The target was a HEPN domain-containing protein from a Candidatus Woesearchaeota archaeon.

Target sequence: MNEAVNEYLMKAKQEMKRVDHIYWVSLKYTRTVDVIRNAIERMLNVLFFAVDCFLAYAMKQGKIENIPATPIQKAELAKRILSEADKSELADGIDFYLFLRKLLKAPFSREDEYRKTVRMIVDLEGKYVSVDLEELANYYAKVKAFLSAIEDIVKCEEVL

Starting binder sequence: LKGGLSREEMIEALKAMLKYLAREMGADDEFVEEEEPFWDAFFQALSDDDLDELYDKIEEDIN

The two are predicted to dock like this:
Amino acid sequence: MNEAVNEYLMKAKQEMKRVDHIYWVSLKYTRTVDVIRNAIERMLNVLFFAVDCFLAYAMKQGKIENIPATPIQKAELAKRILSEADKSELADGIDFYLFLRKLLKAPFSREDEYRKTVRMIVDLEGKYVSVDLEELANYYAKVKAFLSAIEDIVKCEEVL
Amino acid sequence: LKGGLSREEMIEALKAMLKYLAREMGADDEFVEEEEPFWDAFFQALSDDDLDELYDKIEEDIN
Repeated sequence: MNEAVNEYLMKAKQEMKRVDHIYWVSLKYTRTVDVIRNAIERMLNVLFFAVDCFLAYAMKQGKIENIPATPIQKAELAKRILSEADKSELADGIDFYLFLRKLLKAPFSREDEYRKTVRMIVDLEGKYVSVDLEELANYYAKVKAFLSAIEDIVKCEEVL
Repeated sequence: LKGGLSREEMIEALKAMLKYLAREMGADDEFVEEEEPFWDAFFQALSDDDLDELYDKIEEDIN
């Protein structure tokens, strides 16, 4: 395995361990919007390193000659390569990554902290998104599935 | 508060139990240091009755 591909994969997996610890310990017992946001920040780190892992792999395969500097440019390039490789479900995962980035930057309010009904209400350009524990569980599942799929691609040396 | 603990002693006990659970999952000291302020802020906002109830819940999960 290419050294850069392996390094990014291990960084993504390390961040995934942090997501796991926040999700199964902190969120289980300490239900605040701050902890929800901390979990999402770590989920973004997982996806950030998984994208770098994928782009390093795509470069190893000769699909690209250089990697753009910004996270948005990296995500758009990764989405294009995934789409061209007929991996539409993974390409949709890039849209999810970009959605989470917008979610954390947007204005938000707090409801029902300290209870099982805790939620973060986010104003995404006039549309309100409610992030409760059920919605956060959906995010967790998507992040885990995306990382697993990227790991499979690079470990099985799939042709893009 | 249970066991005659002061509020501050109860909050420290709750944090110790969360540290124990996190370390059983393989968490390192860095995770614990990063999360401790969030745990503390949460516990500081609870009533004494809520602290006692949460103590029982976490203790049961440990045992």

Every structure and binding outcome here was computed, and none was measured.

## Round 1: Four aromatic residues

With Phe31His, Phe38Tyr, Trp39Leu and Phe43Ser in place, the binder was predicted to fall far short of the starting design, our current lead. All four sat in binder helix 2. Phe31 had rested against target Arg18, His21 and Ile22, and Phe38 against target Asp34 and Asn38. Trp39 and Phe43 had covered target Thr30, with Trp39 also hydrogen-bonding to target Ser26. The variant could not be placed reliably. Losing so much nonpolar surface probably hurt, though no single mutation could be blamed.

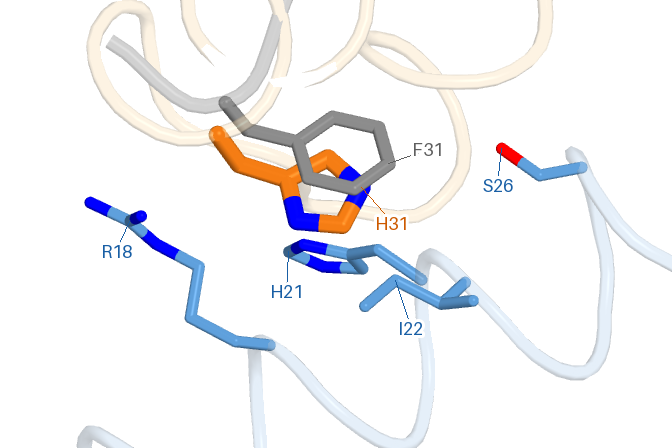
Phe31His, laid onto the earlier pose, near target Arg18, His21, Ile22 and Ser26, with the old side chain gray, the new one orange and target residues blue. Each close-up shows one of several predicted models, with close polar atoms joined by dashes; only those that persist from model to model count as bonds in the text.

## Round 2: Position 35

Benchmarked against the current lead, Glu35Val ranked lower for predicted binding. The glutamate, in helix 2, had hydrogen-bonded to target Ser26 and Asn38. Valine only grazed those residues and target Ile22. Its short hydrocarbon side chain cannot form hydrogen bonds, which suggested that this spot needed polarity and reach. We kept the glutamate.

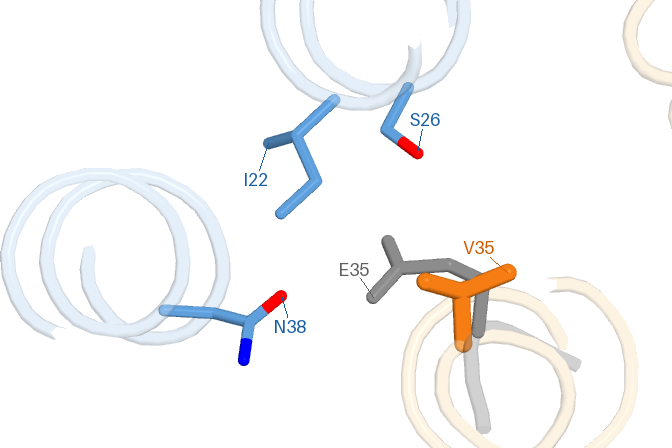
Glu35Val beside target Ile22, Ser26 and Asn38.

## Round 3: Position 22

Under Ala22Tyr, predicted affinity dropped sharply. The alanine, in helix 1, had just brushed target Val25, and the tyrosine variant had no trustworthy bound structure. Perhaps there was too little room for a ring. The lead stayed as it was.

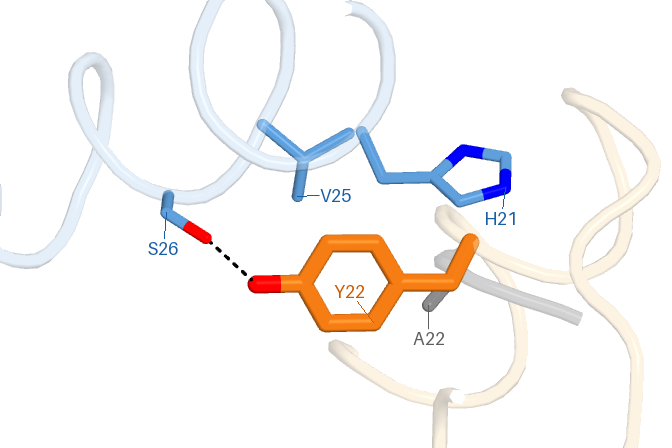
Ala22Tyr near target His21, Val25 and Ser26.

## Round 4: Isoleucine at position 42

Next came Phe42Ile, and the prediction was much weaker binding. Phe42, in helix 2, had lain across the target's loop residues Tyr29, Thr30, Arg31, Thr32 and Tyr114. With isoleucine, the binding position became uncertain, so hydrophobicity alone was evidently not enough. A side chain that branches next to the backbone may have fitted poorly here.

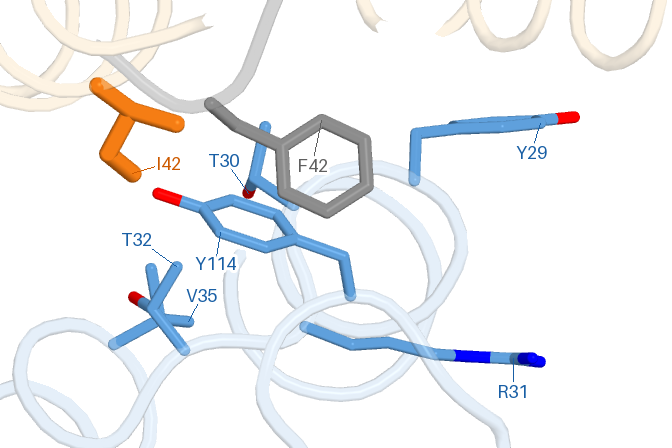
Phe42Ile among target Tyr29, Thr30, Arg31, Thr32 and Tyr114.

## Round 5: Arginine at position 42

Carrying Phe42Arg, the binder underperformed the current lead in the prediction. A long, positive side chain replaced the ring, and again no dependable complex emerged. Repulsion from target Arg31 was one possible reason, and crowding was another. The starting design remained the lead.

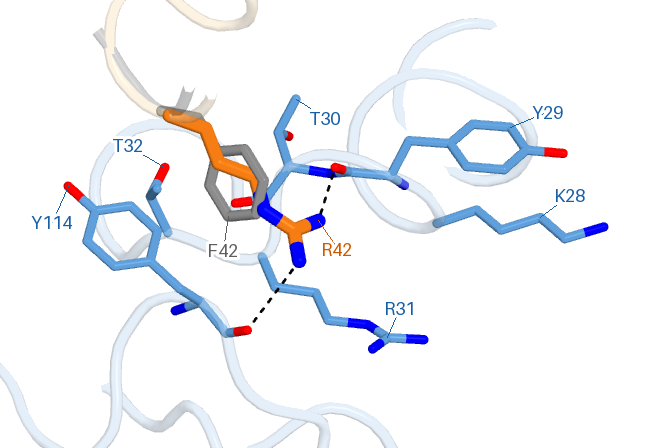
Phe42Arg near target Lys28, Tyr29, Thr30, Arg31 and Tyr114.

## Round 6: Helix 2 and the following loop

Set against the current lead, the variant with Glu30Gln, Glu35Phe, Phe42Met and Leu46Gln ranked far lower for computed binding. Glu30 lost the charge behind its salt bridge to target Arg18, and phenylalanine could not supply Glu35's hydrogen bonds. Methionine replaced the ring at 42, and glutamine replaced a leucine that had skimmed target Tyr114. Without a reliable structure, we could not apportion the loss.

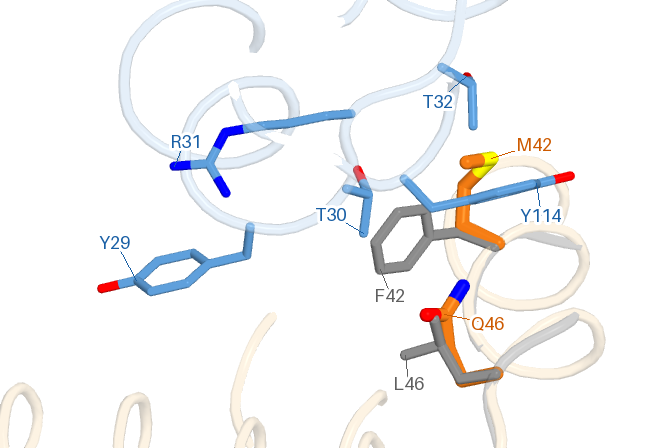
Phe42Met and Leu46Gln, laid onto the earlier pose, near target Tyr29, Thr30, Arg31, Thr32 and Tyr114.

## Round 7: Alanine at position 42

With Phe42Ala, modelled affinity went up. Of the broad patch the ring had covered, alanine retained only target Thr30. But contacts appeared elsewhere: binder Leu54 and Lys57, in helix 3, settled against target Tyr29, and binder Glu35 against target Ile22.

Removing bulk apparently let the binder seat itself better, something neither isoleucine nor arginine would have allowed. A residue can touch a great deal of the target and still be in the way. This became the current lead.

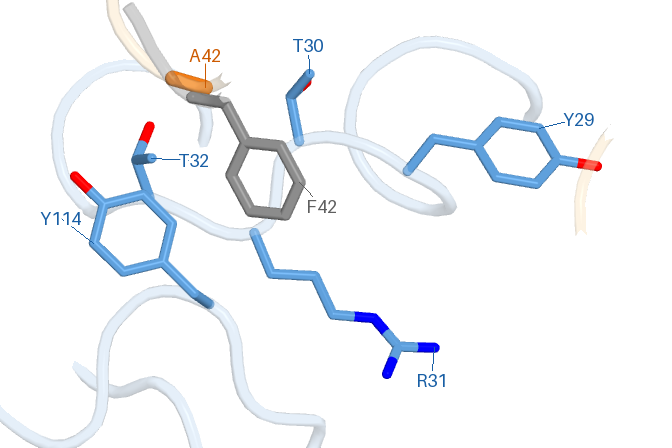
Phe42Ala beside target Tyr29, Thr30, Arg31, Thr32 and Tyr114.

## Round 8: Position 26

For Gly26Ala, the prediction was reduced binding. The glycine, in the loop after helix 1, had lightly touched target His21, whereas alanine grazed target Gln14 and Lys17.

Its neighbors shifted too. Binder Leu21 traded target Tyr29 for Val25, and binder Met25 traded target Trp24 for Asp20. Binder Ala27 lost target His21, while binder Ala22 gained it. Glycine allows backbone angles that alanine disfavors, so the mutation may have distorted the turn. We kept the glycine.

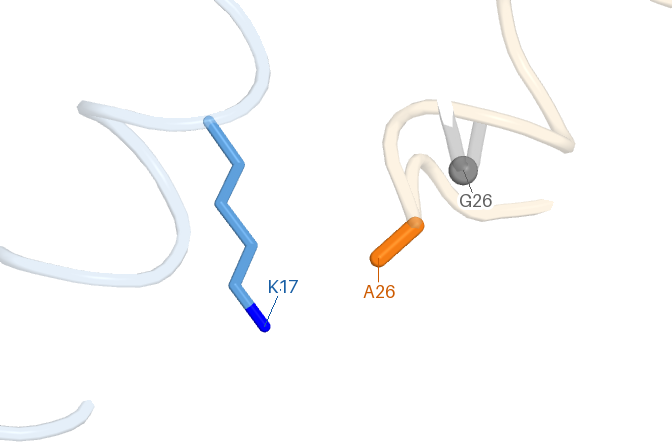
Gly26Ala near target Lys17.

## Round 9: Valine at position 30

With Glu30Val in place, the binder roughly matched the current lead in predicted binding. The glutamate, early in helix 2, had leaned on target Arg18 and formed a salt bridge with it, while valine hardly reached it. That bridge seemed dispensable, perhaps because binder Asp28 and Glu34 also paired with Arg18. The mutation was not carried forward.

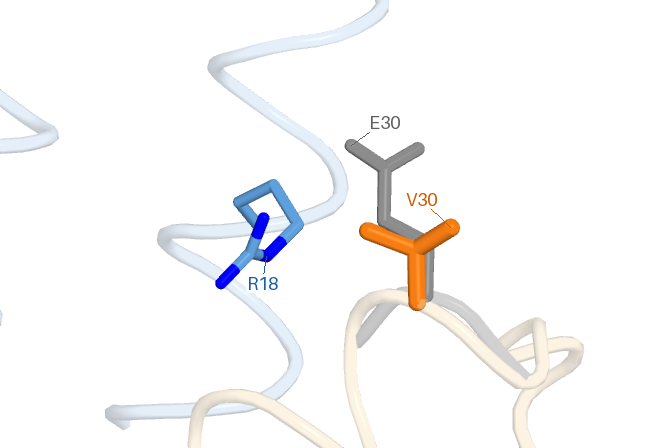
Glu30Val beside target Arg18.

## Round 10: Positions 6, 22, 25 and 42

Compared with the current lead, the combination of Ser6Thr, Ala22Leu, Met25Leu and Ala42Phe ranked much lower for predicted binding. Ser6, in a loop, had no lasting contact with the target. Leucines replaced the small Ala22 near target Val25 and the flexible Met25 against target His21 and Trp24, while the ring returned at 42. The variant's position was unresolved. Undoing round 7 plausibly contributed, but its share was unknown.

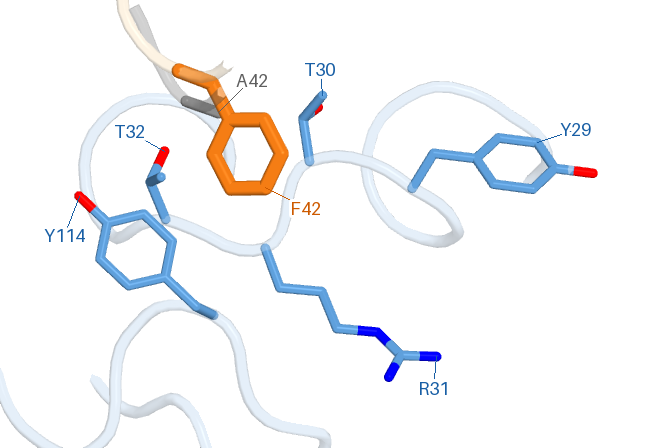
Ala42Phe near target Tyr29, Thr30, Arg31, Thr32 and Tyr114.

## Round 11: Positions 18, 42, 45 and 54

Under Leu18Met, Ala42Glu, Ala45Met and Leu54Phe together, computed affinity fell steeply. Both leucines had nestled against target Tyr29, Ala42 against target Thr30, and Ala45 against target Tyr114. No credible complex was obtained. The set added considerable bulk along the target's loops, so crowding was a reasonable guess, and the lead was unchanged.

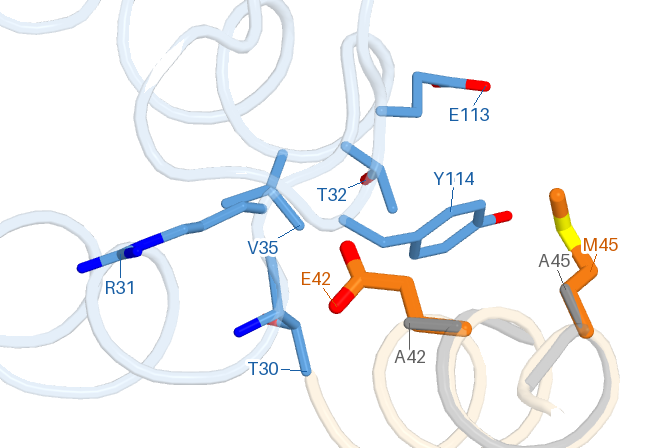
Ala42Glu and Ala45Met, laid onto the earlier pose, near target Thr30, Arg31, Thr32, Glu113 and Tyr114.

## Round 12: Positions 18, 31, 35 and 61

We then looked at Leu18Trp, Phe31Trp, Glu35Lys and Asp61Arg, which were predicted to reduce binding greatly. Tryptophans replaced Leu18 at target Tyr29 and Phe31 at target His21 and Ile22. Lysine reversed the charge facing target Ser26 and Asn38. Arginine replaced Asp61, in helix 3, which had formed a salt bridge with target Lys28 and a hydrogen bond with target Tyr29. The variant could not be docked with any certainty, and either bulk or charge repulsion might have been responsible.

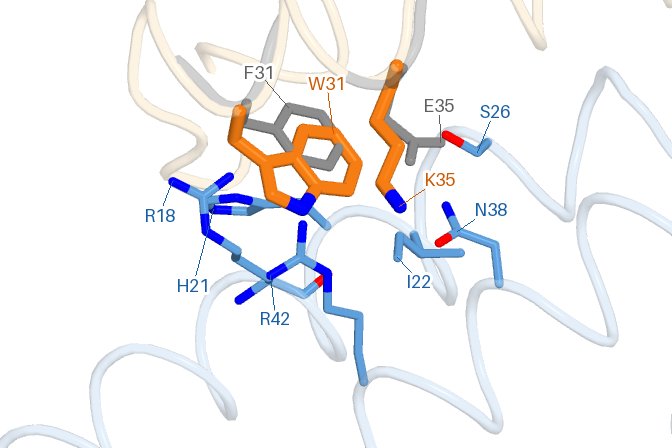
Phe31Trp and Glu35Lys, laid onto the earlier pose, near target Arg18, His21, Ile22, Ser26 and Asn38.

## Round 13: Positions 34, 35, 42 and 61

With Glu34Leu, Glu35Arg, Ala42Gln and Asp61Ser, the binder's predicted binding was far below the current lead's. Leucine could not maintain Glu34's salt bridges to target Arg18 and Arg42, nor serine the bridge to target Lys28. Position 35 turned positive and position 42 grew. The bound arrangement was unclear, but stripping acids from a binder facing basic residues seemed a likely part of the problem.

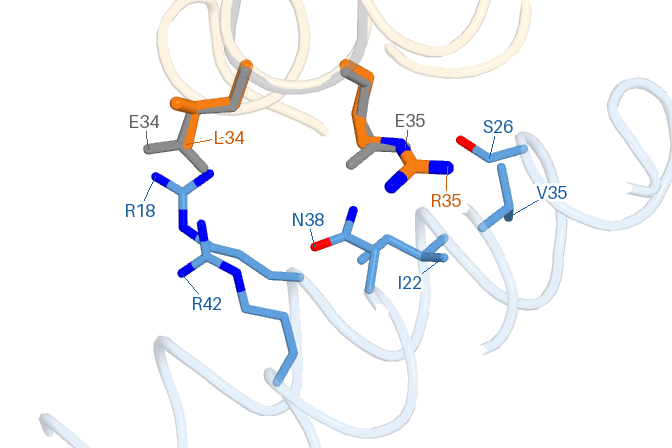
Glu35Arg and Glu34Leu, laid onto the earlier pose, near target Arg18, Ser26, Asn38 and Arg42.

## Round 14: Position 46

Benchmarked against the current lead, Leu46Ala ranked lower for modelled binding. In the lead, this leucine in the loop after helix 2 rested on target Tyr114. Alanine made no persistent contact, presumably because it was too short to reach the ring. Trimming had helped four residues earlier, but here we kept the larger side chain.

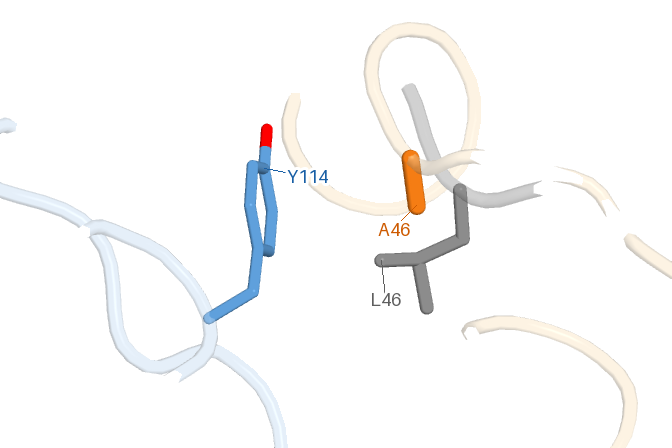
Leu46Ala beside target Tyr114.

## Round 15: Positions 22, 30, 31 and 54

Under Ala22Trp, Glu30Asp, Phe31His and Leu54Tyr, expected affinity declined heavily. Large rings replaced Ala22 near target Val25 and Leu54 against target Tyr29. The acid facing target Arg18 was shortened, and the ring against target His21 and Ile22 became more polar. No convincing complex resulted. Tryptophan at 22 recalled the tyrosine of round 3, though this round could not isolate it.

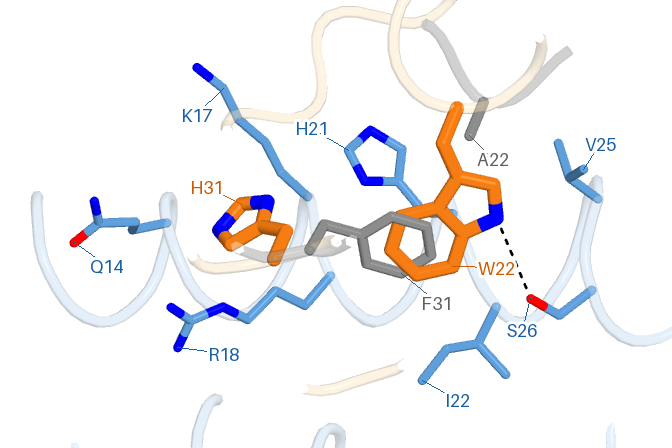
Phe31His and Ala22Trp near target Arg18, His21, Ile22, Val25 and Ser26.

## Round 16: Positions 22, 24, 39 and 42

For Ala22Met, Glu24Gln, Trp39Phe and Ala42Phe, the prediction was much poorer binding. Met22 made fuller contact with target Val25, and position 24 stayed clear of the target. Phe39 lay against target Ser26 and Thr30 but, lacking tryptophan's ring nitrogen, lost the hydrogen bond to Ser26. Phe42 again spread over target Tyr29, Thr30, Thr32 and Tyr114. The lost bond and the restored bulk were both suspects, and the extra packing did not earn this variant the lead.

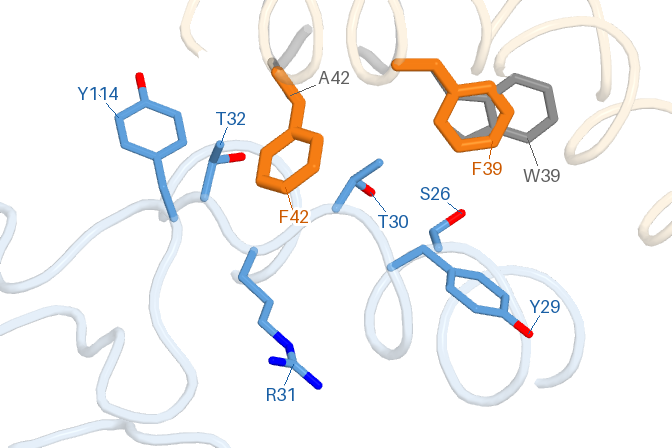
Ala42Phe and Trp39Phe near target Ser26, Tyr29, Thr30, Thr32 and Tyr114.

## Round 17: Position 57

With Lys57Glu in place, the binder was predicted to outperform the current lead. Like the lysine, this helix 3 glutamate lay against target Tyr29, but it also formed a salt bridge with target Arg31. Turning a likely repulsion into an attraction probably explained the gain.

Elsewhere, binder Leu18 picked up packing with target Val25, Trp39 with target Ser26, and Ala42 with target Tyr114, while binder Glu35 drew away from target Ile22. This became the current lead.

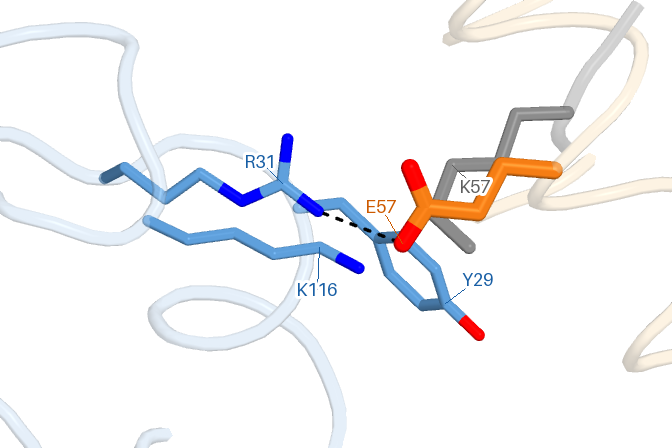
Lys57Glu near target Tyr29, Arg31 and Lys116.

## Round 18: Positions 5, 35, 38 and 60

Against the current lead, the variant with Leu5Arg, Glu35Gln, Phe38Leu and Glu60Lys ranked higher for predicted binding. Positions 5 and 60 had no stable target contact before or after. Gln35 preserved the hydrogen bonds to target Ser26 and Asn38, so these did not require a charge. Leu38 stayed against target Val35 and Asn38 but gave up the ring's contact with target Asp34, and binder Ala42 lost target Tyr114.

The contacts did not explain the gain, and no one mutation could take the credit. All four went into the new lead.

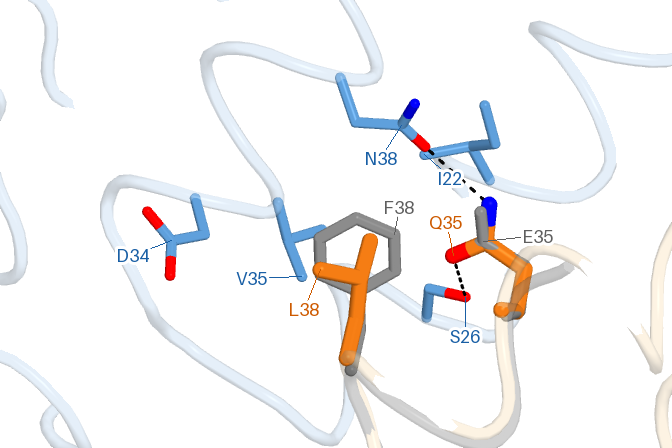
Phe38Leu and Glu35Gln near target Ser26, Asp34, Val35 and Asn38.

## Round 19: Glutamine at position 30

Under Glu30Gln, predicted affinity held about steady. The salt bridge to target Arg18 gave way to a glancing contact, and binder Trp39 lost its packing against target Ser26. As with valine, the charge at 30 appeared to matter little. The lead kept its glutamate.

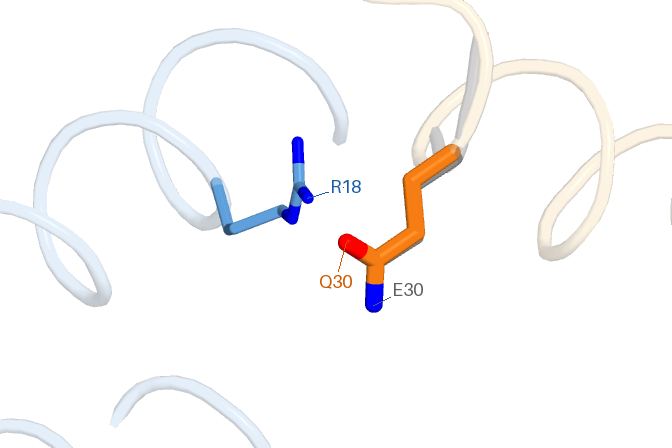
Glu30Gln beside target Arg18.

## The final design

The best design was the one from round 18, carrying Leu5Arg, Glu35Gln, Phe38Leu, Phe42Ala, Lys57Glu and Glu60Lys. Its predicted binding was far better than the starting design's, and its interface was modelled with confidence.

Final binder sequence: LKGGRSREEMIEALKAMLKYLAREMGADDEFVEEQEPLWDAAFQALSDDDLDELYDEIEKDIN

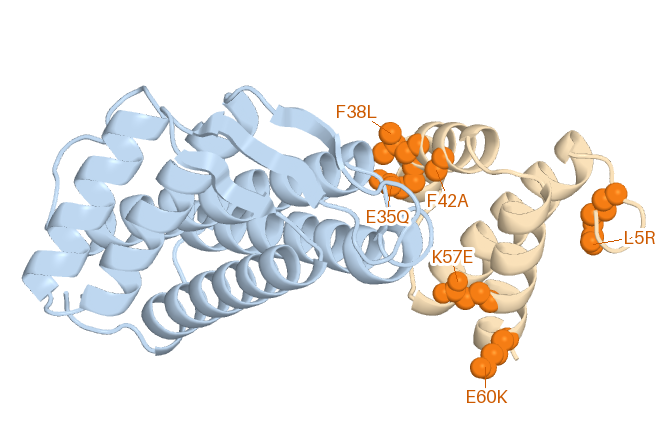
The final complex, with the target pale blue, the binder pale orange and the side chains that differ from the start as orange spheres.

## What this target wants from a binder

The predictions favored a binder that surrounded target Tyr29 with nonpolar side chains: Leu18, Leu21, Leu54 and Ile58. Binder Met25 and Phe31 covered the target helix around His21, while Trp39 and Phe43 covered target Thr30, with Trp39 also hydrogen-bonding to target Ser26. These residues were never mutated alone, so their individual importance remained an inference.

Acids suited the target's basic residues. Binder Glu57 paired with target Arg31, the clearest predicted gain from charge. Binder Asp61 paired with target Lys28, Asp50 with target Arg115, Asp28 with target Arg18, and Glu34 with target Arg18 and Arg42. Binder position 30, by contrast, tolerated neutral replacements.

Single mutations pointed to a small alanine at binder position 42, glycine at 26, and a leucine at 46 to reach target Tyr114. Position 35 did best with glutamate or glutamine, which could hydrogen-bond to target Ser26 and Asn38.

The predictions argued against bulk at binder positions 22 and 42, a short nonpolar residue at 35, and a positive charge facing target Arg31. Above all, they favored side chains that let the whole binder sit well, even when a larger one would have touched more of the target.